Mutations in a nanobody modeled against a bacterial rhodanese-like domain

The target is a bacterial rhodanese-like domain-containing protein: MVVTSISRDEINSKLNKGEKIILVEALPKKYYDDMHLPGAINIPHDEVDRLAPQLLPDRSAEIIVYCASLPCPNSEIAAKRLMTLGYSNVKEYREGKQDWHEAGLPVVEQPR

The starting nanobody, numbered sequentially along its chain, is: EVQLVESGGGLVQAGGSLRLSCVASGITIRYQILAWYRQPPGNERDWVATIYLSSTGYADSVKGRFTVSRDNAKNTLYLQMNSLEPEDTATYYCWDIQFDIWGQGTLVTVSS

A model of the two together, with the target as the first chain:
Amino acid sequence: MVVTSISRDEINSKLNKGEKIILVEALPKKYYDDMHLPGAINIPHDEVDRLAPQLLPDRSAEIIVYCASLPCPNSEIAAKRLMTLGYSNVKEYREGKQDWHEAGLPVVEQPR
Amino acid sequence: EVQLVESGGGLVQAGGSLRLSCVASGITIRYQILAWYRQPPGNERDWVATIYLSSTGYADSVKGRFTVSRDNAKNTLYLQMNSLEPEDTATYYCWDIQFDIWGQGTLVTVSS
């Protein structure tokens, strides 16, 4: 099972065009609360089977899963579980939110 | 300021009906993933229903009895609850999953 990749620039382009994509952060909630991509929802990689039916009622929606950075395995794990559950349009942003943030793109952050 | 405000809770006899409302301000709900959760007394918050565009999902315990809907012109999320049972007694919350914003909750008490 191979998860299709999507780049930072392609995601940003889709957002700027108003395309309806669902961003999913696959990290534990505390990391999501600390920083996440604007509009992203949180589905930790080990809770996909429980949470996806609750949070993702449209099995055909374009879903882009990310985690912290390239070494982070959570996004691939979560994406594969989503595909197994019948989500037909799942992609992985492998470089993760570190890449997004370092490129100067806006994030939602917990106030200091 | 983004706010969600629930209303419509109250005391109702078993077999009765209630319609809950969740009025949003500071955001347009049309394209949001929106959900109802409920917290029975002394218990954790449980998923009830989710709506995204034309797609809906329901917890098994409420299927066929509850209907989630949205009025985009009024910027309002609804939960129509029919055939209420004492087990439906809970505080009901609406949640904008993408903004991670919860309402204050509205109490529903179902008496036998």

All structures and effects on binding are computed estimates, and none has been tested by experiment.

Trial 1. Under the I97W mutation, interaction with the target is predicted to be strongly disfavored. In the starting design, which remains the running best, the binder's I97 in CDR3 lies against target I41, on a strand, and target L55, in a helix. With tryptophan there, the complex cannot be modeled reliably. The indole is hydrophobic too, but it is probably too broad for the space beside these two aliphatic side chains.

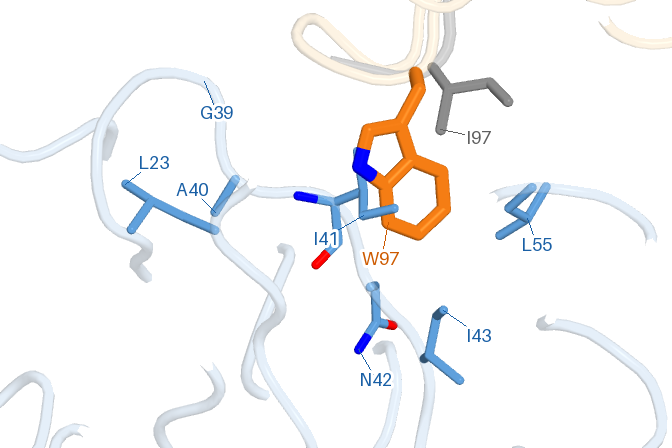
Binder I97W overlaid on the earlier pose near target I41 and L55, with the old side chain gray, the new one orange and target residues blue. These views use one predicted model apiece and draw its polar contacts as dashes; some don't hold up in repeat predictions, and the text doesn't count them.

Trial 2. The predicted effect of G57P on binding is highly detrimental. The binder's G57, in CDR2, only grazes the target's P57, and the variant has no dependable pose. So slight a contact hardly explains the loss. Exchanging the most flexible residue for the most constrained may instead distort the backbone that positions the rest of CDR2.

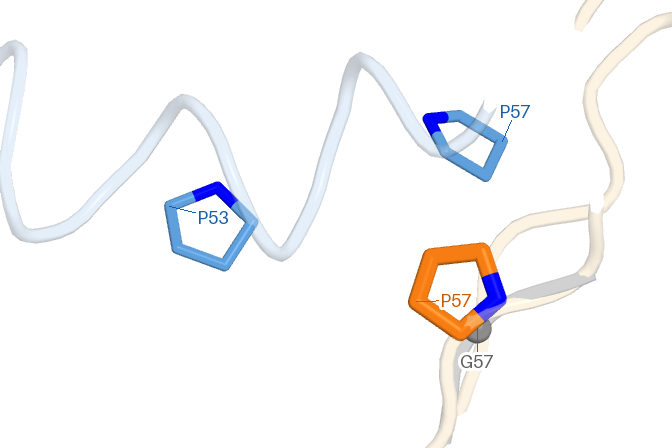
Binder G57P overlaid on the earlier pose near target P53 and P57.

Trial 3. By computation, Q98N leaves binding essentially unchanged. The binder's Q98, in CDR3, rests against target G39 and I41. Asparagine, shorter by one methylene, stays against G39 and forms a hydrogen bond to its backbone, but gives up I41. The polar gain and the packing loss appear to cancel, and the starting design is retained.

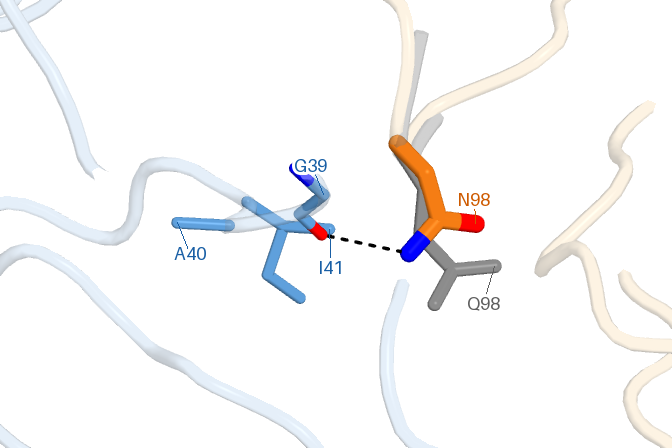
Binder Q98N with target G39, A40 and I41.

Trial 4. If I97K is made, binding is predicted to be much poorer. The binder's isoleucine offers a nonpolar surface to target I41 and L55, whereas the lysine variant finds no convincing placement. A likely reason is that the ammonium group would have to shed water beside residues that cannot compensate its charge.

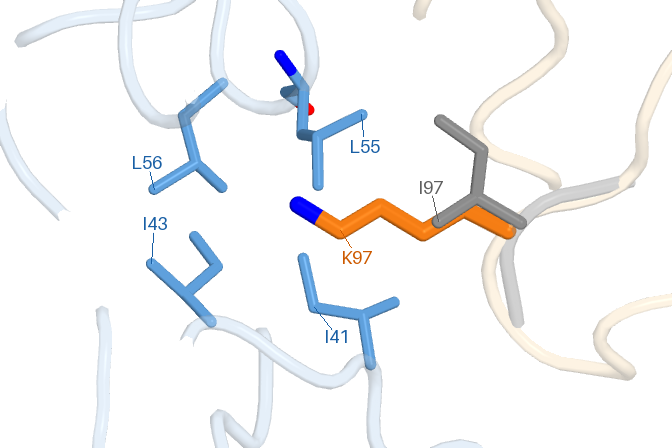
Binder I97K overlaid on the earlier pose near target I41, I43, L55 and L56.

Trial 5. Given D100T, the variant is expected to fall far short of the running best. The binder's D100, in CDR3, forms a salt bridge with target K29, although it also lies near the like charge of target D33. Threonine removes both the attraction and the repulsion, and the pose becomes uncertain. The bridge seems to be worth more than the nearby acid costs.

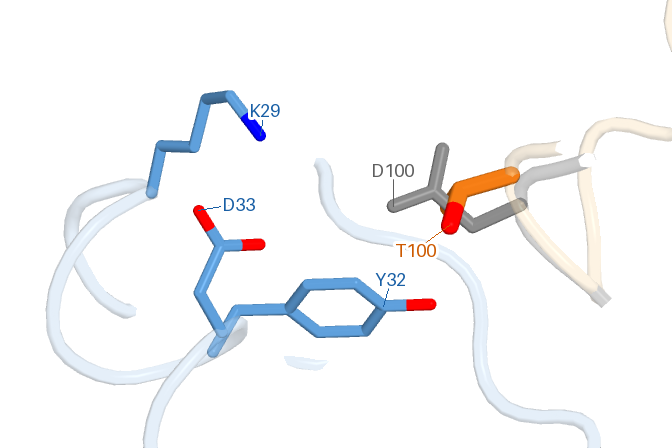
Binder D100T with target K29, Y32 and D33.

Trial 6. Versus the running best, the L53M/S55T variant is predicted to be much the weaker binder. Both mutations lie in CDR2. Neither leucine nor methionine at binder position 53 keeps a steady hold on the target, and threonine at 55 meets target P57 and D58 just as serine does. The contacts do not explain the loss, and it cannot be assigned to either mutation.

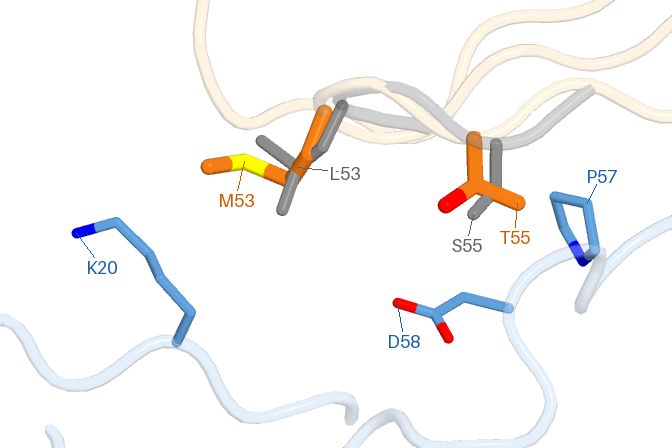
Binder L53M/S55T with target K20, P57 and D58.

Trial 7. With S55R, interaction with the target is expected to be heavily disfavored. The binder's S55 sits against the target loop bearing P57 and D58. Arginine might in principle pair with that aspartate, but no reliable complex emerges. An opposite charge nearby is no guarantee of a salt bridge, since a long side chain must also reach it in a suitable orientation.

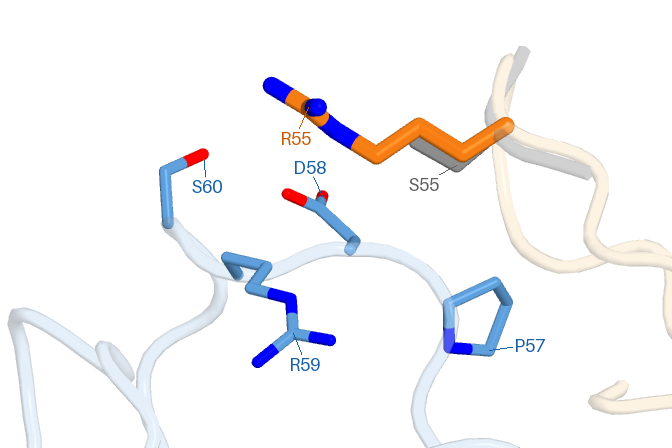
Binder S55R overlaid on the earlier pose near target P57, D58, R59 and S60.

Trial 8. The modeled effect of S55G on binding is severely detrimental. Glycine removes the side chain with which the binder's S55 can meet target P57 and D58, and the pose is left in doubt. Added flexibility in CDR2 may contribute. Because both a smaller and a larger residue fare badly here, crowding alone cannot account for the preference for serine.

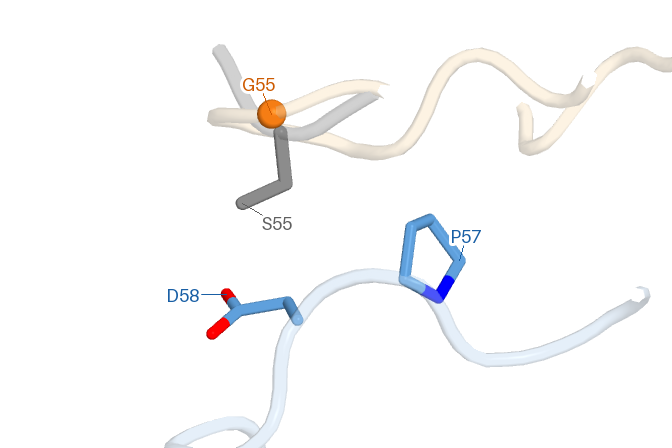
Binder S55G overlaid on the earlier pose near target P57 and D58.

Trial 9. In the calculations, Y52R/D100G greatly weakens binding. The binder's Y52, in CDR2, lies against target I22 and P57, nonpolar partners well suited to an aromatic ring. The variant replaces that ring with a flexible cation, also removes the salt bridge from binder D100 to target K29, and yields no trustworthy pose. Either mutation could be responsible.

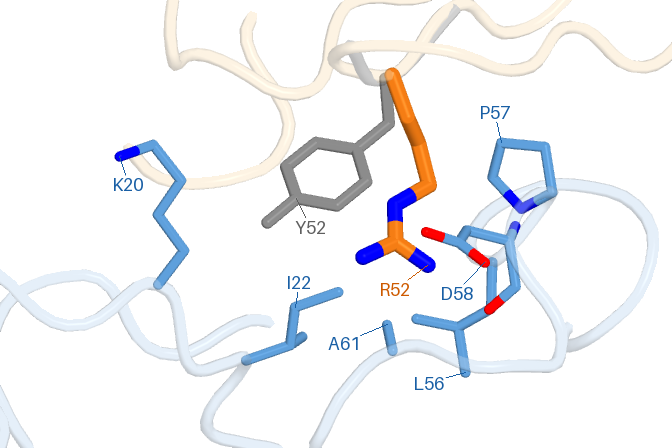
Binder Y52R, from Y52R/D100G, overlaid on the earlier pose near target K20, I22, P57 and D58.

Trial 10. If L53V is made, binding is expected to be poorer. The binder's L53 has no persistent target contact, and valine merely brushes target K20, so the contacts offer no clear cause. Branching close to the backbone might alter the shape of CDR2.

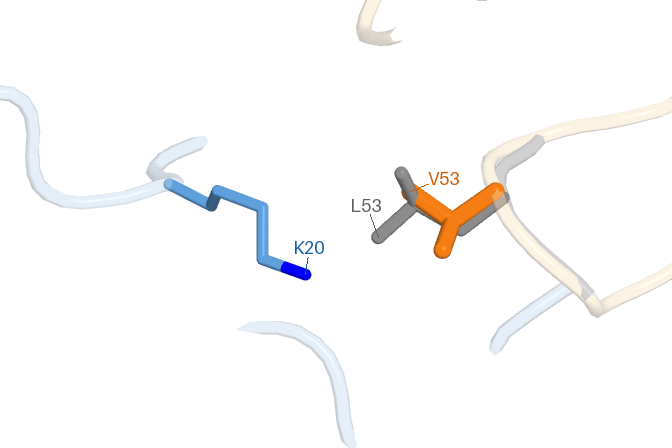
Binder L53V with target K20.

Trial 11. Given T50I, the variant is predicted to rank far below the running best in binding. The binder's T50, in CDR2, forms a hydrogen bond to the backbone of target Q54 and leans against target P57. Isoleucine keeps the branched shape but is larger and has no hydroxyl, and its complex cannot be placed with confidence. It plausibly covers a polar backbone group while leaving it without a partner.

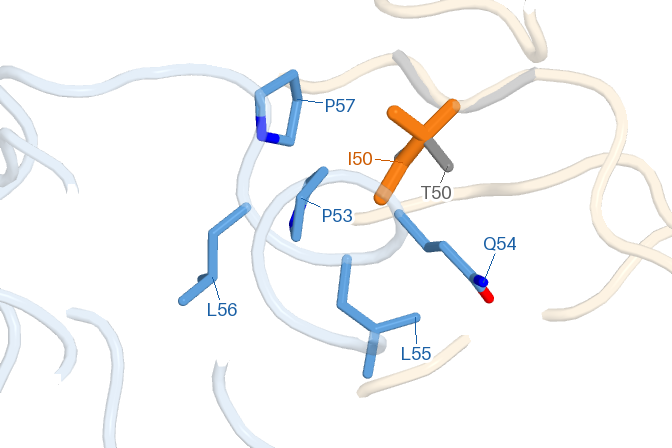
Binder T50I overlaid on the earlier pose near target Q54, L55 and P57.

Trial 12. Relative to the running best, the Q98Y variant is modeled as a far weaker binder. The binder's glutamine fits against target G39 and I41, whereas tyrosine gives no settled pose. With asparagine tolerated at this position, the inference is that a slim amide fits close to the target backbone where a rigid ring does not.

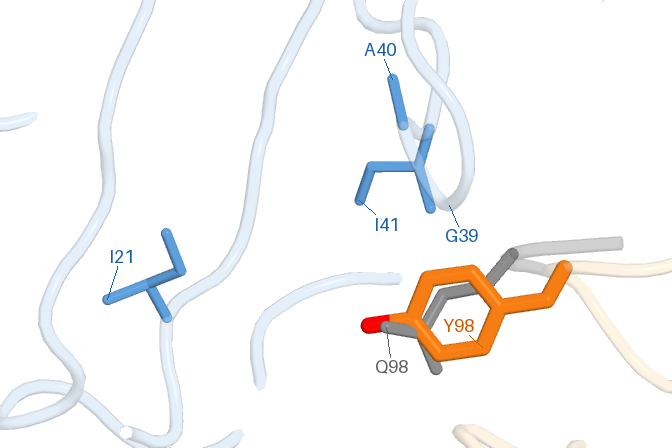
Binder Q98Y with target I21, G39, A40 and I41.

Trial 13. Under the T50H mutation, interaction with the target is predicted to be sharply disfavored. The binder loses the threonine that bonds to the backbone of target Q54 and touches target P57, and no credible pose takes its place. Histidine can form hydrogen bonds, so polarity alone seems insufficient. Together with T50I, this suggests a site that needs a small side chain with a precisely placed hydroxyl.

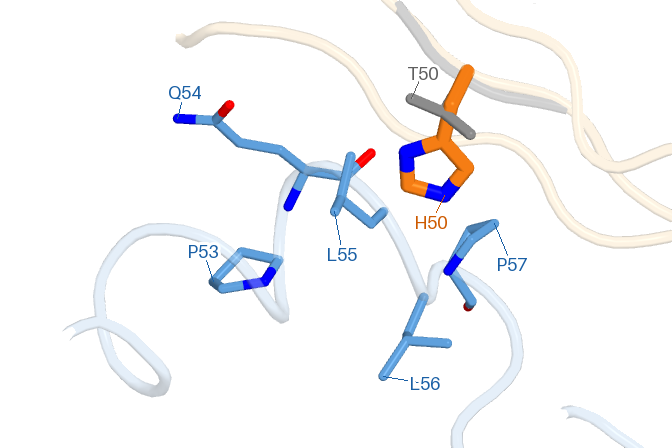
Binder T50H overlaid on the earlier pose near target P53, Q54, L55 and P57.

Trial 14. The predicted effect of I97V/Q98N on binding is favorable. The binder's V97 preserves the contacts of isoleucine with target I41 and L55. Its N98 bonds to the backbone of target G39 while touching both G39 and I41, and binder T50 gains a contact with target L55. Since Q98N alone is neutral, the gain points to valine, either by itself or in cooperation with asparagine. Trimming one carbon may let the surfaces settle closer while staying nonpolar. Both mutations enter the running best.

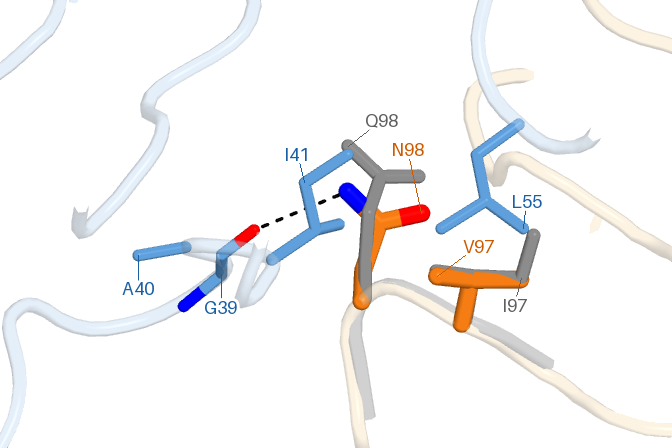
Binder I97V/Q98N with target G39, A40, I41 and L55.

Trial 15. By computation, Y52W weakens binding substantially. The binder's tyrosine spans target I22 and P57, but the tryptophan variant has no reliable pose. Aromatic character is conserved, so the likelier difficulty is the size and shape of the fused rings.

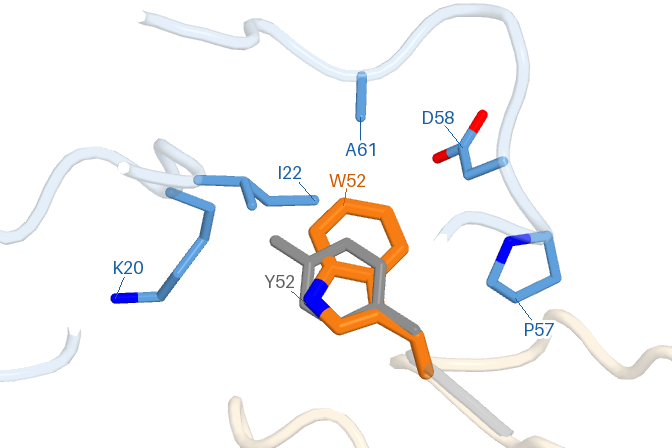
Binder Y52W overlaid on the earlier pose near target K20, I22, P57 and D58.

Trial 16. If Y31N is made, binding is predicted to be better. Binder position 31, in CDR1, lies against the target's loop residue K20 both before and after the mutation. The binder's framework W47 also recovers a contact with target P53 that the starting design has. A small polar amide may suit the flexible, charged lysine better than a bulky ring does, although no new hydrogen bond appears to support that reading. Y31N joins I97V/Q98N in the running best.

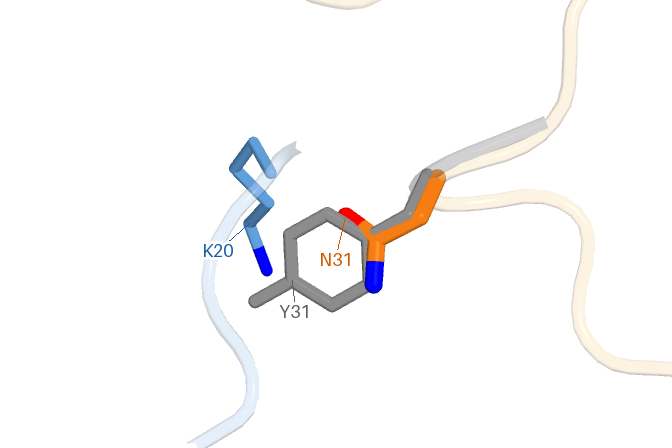
Binder Y31N with target K20.

Trial 17. Given S55F/D100Y, the variant is expected to fall short of the running best. The binder's F55 still meets target P57 and D58, so bulk is not wholly excluded there. Its Y100 trades the salt bridge to target K29 for packing against K29 and Y32, and binder W47 loses target P53. Aromatic packing may partly replace the ion pair, which would help explain why this variant keeps a pose when D100T does not, but the two mutations cannot be judged separately.

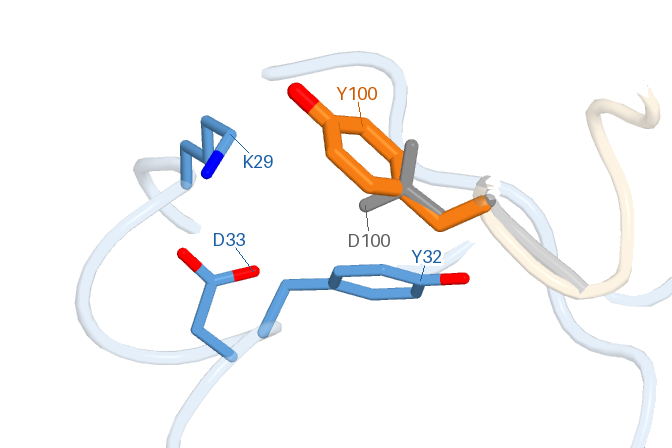
Binder D100Y, from S55F/D100Y, with target K29, Y32 and D33.

Trial 18. Versus the running best, the N98E variant is predicted to bind far more weakly. The binder's E98 gains a salt bridge with target K20 and touches target G39 and I41, but the hydrogen bond from N98 to the G39 backbone disappears. Binder N31 also loses its contact with K20. Glutamine, of similar size, is tolerated without that bond, so the charge is the likelier culprit. A carboxylate is costly to desolvate and may draw the lysine away from its former partner.

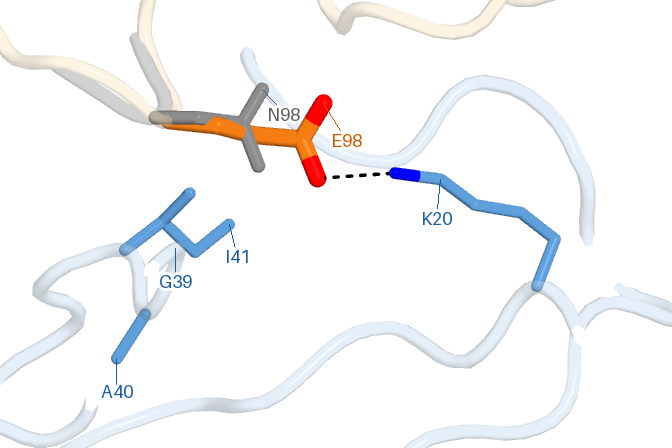
Binder N98E with target K20, G39, A40 and I41.

Trial 19. With Y52H/T56S, interaction with the target is expected to be largely unaffected. The binder's H52 keeps target I22 but no longer reaches target P57, while serine at binder position 56 skims P57 as lightly as threonine does. Binder W47 loses target P53, which suggests that this contact is not decisive. A smaller single ring appears acceptable at 52, at least alongside T56S, but neither mutation is carried forward.

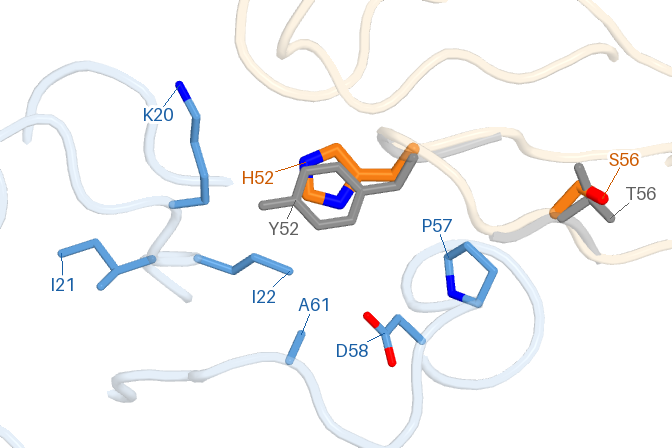
Binder Y52H/T56S with target K20, I22, P57 and D58.

The best design overall is Y31N/I97V/Q98N, which has a confidently modeled interface and is predicted to bind far better than the starting nanobody: EVQLVESGGGLVQAGGSLRLSCVASGITIRNQILAWYRQPPGNERDWVATIYLSSTGYADSVKGRFTVSRDNAKNTLYLQMNSLEPEDTATYYCWDVNFDIWGQGTLVTVSS

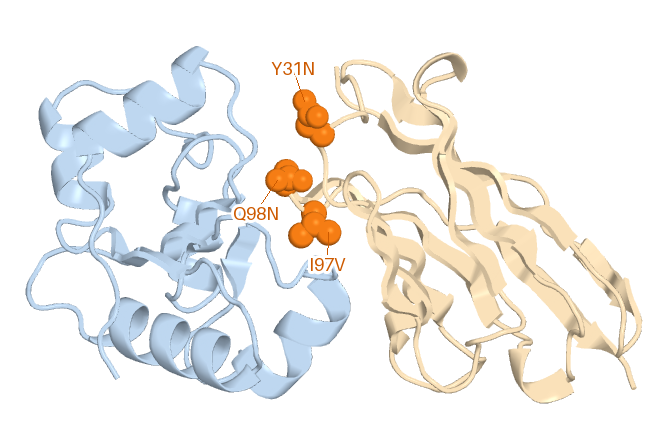
The final complex, with the target pale blue, the binder pale orange and the side chains changed by Y31N/I97V/Q98N as orange spheres.

For this target, the predictions favor close-fitting nonpolar side chains over the patch formed by I22, I41, L55 and P57. In the final model, binder I33 covers target I22 and I41, V97 meets I41 and L55, W95 adds to the packing at L55, and Y52 spans I22 and P57. Binder position 97 does best with a small aliphatic residue, and position 52 with a single aromatic ring.

Around this patch, the models favor well-placed polar groups. Target Q54 forms hydrogen bonds with binder T50 and with framework residues Y37 and W47, although only T50 is probed by mutation. A neutral amide suits binder position 98, beside target G39, and asparagine is preferred to tyrosine at position 31, beside target K20. Aspartate at binder position 100 remains the favored partner for target K29. In CDR2, S55 and G57 are best kept, as is L53, which reaches target K20 in the final model.

The predictions disfavor tryptophan at binder positions 52 and 97, larger residues at 50, tyrosine at 98, proline at 57, and new charges at 55, 97 or 98, even where an opposite charge lies nearby. Both steps that improve the predicted binding make side chains smaller while preserving their contacts with the target.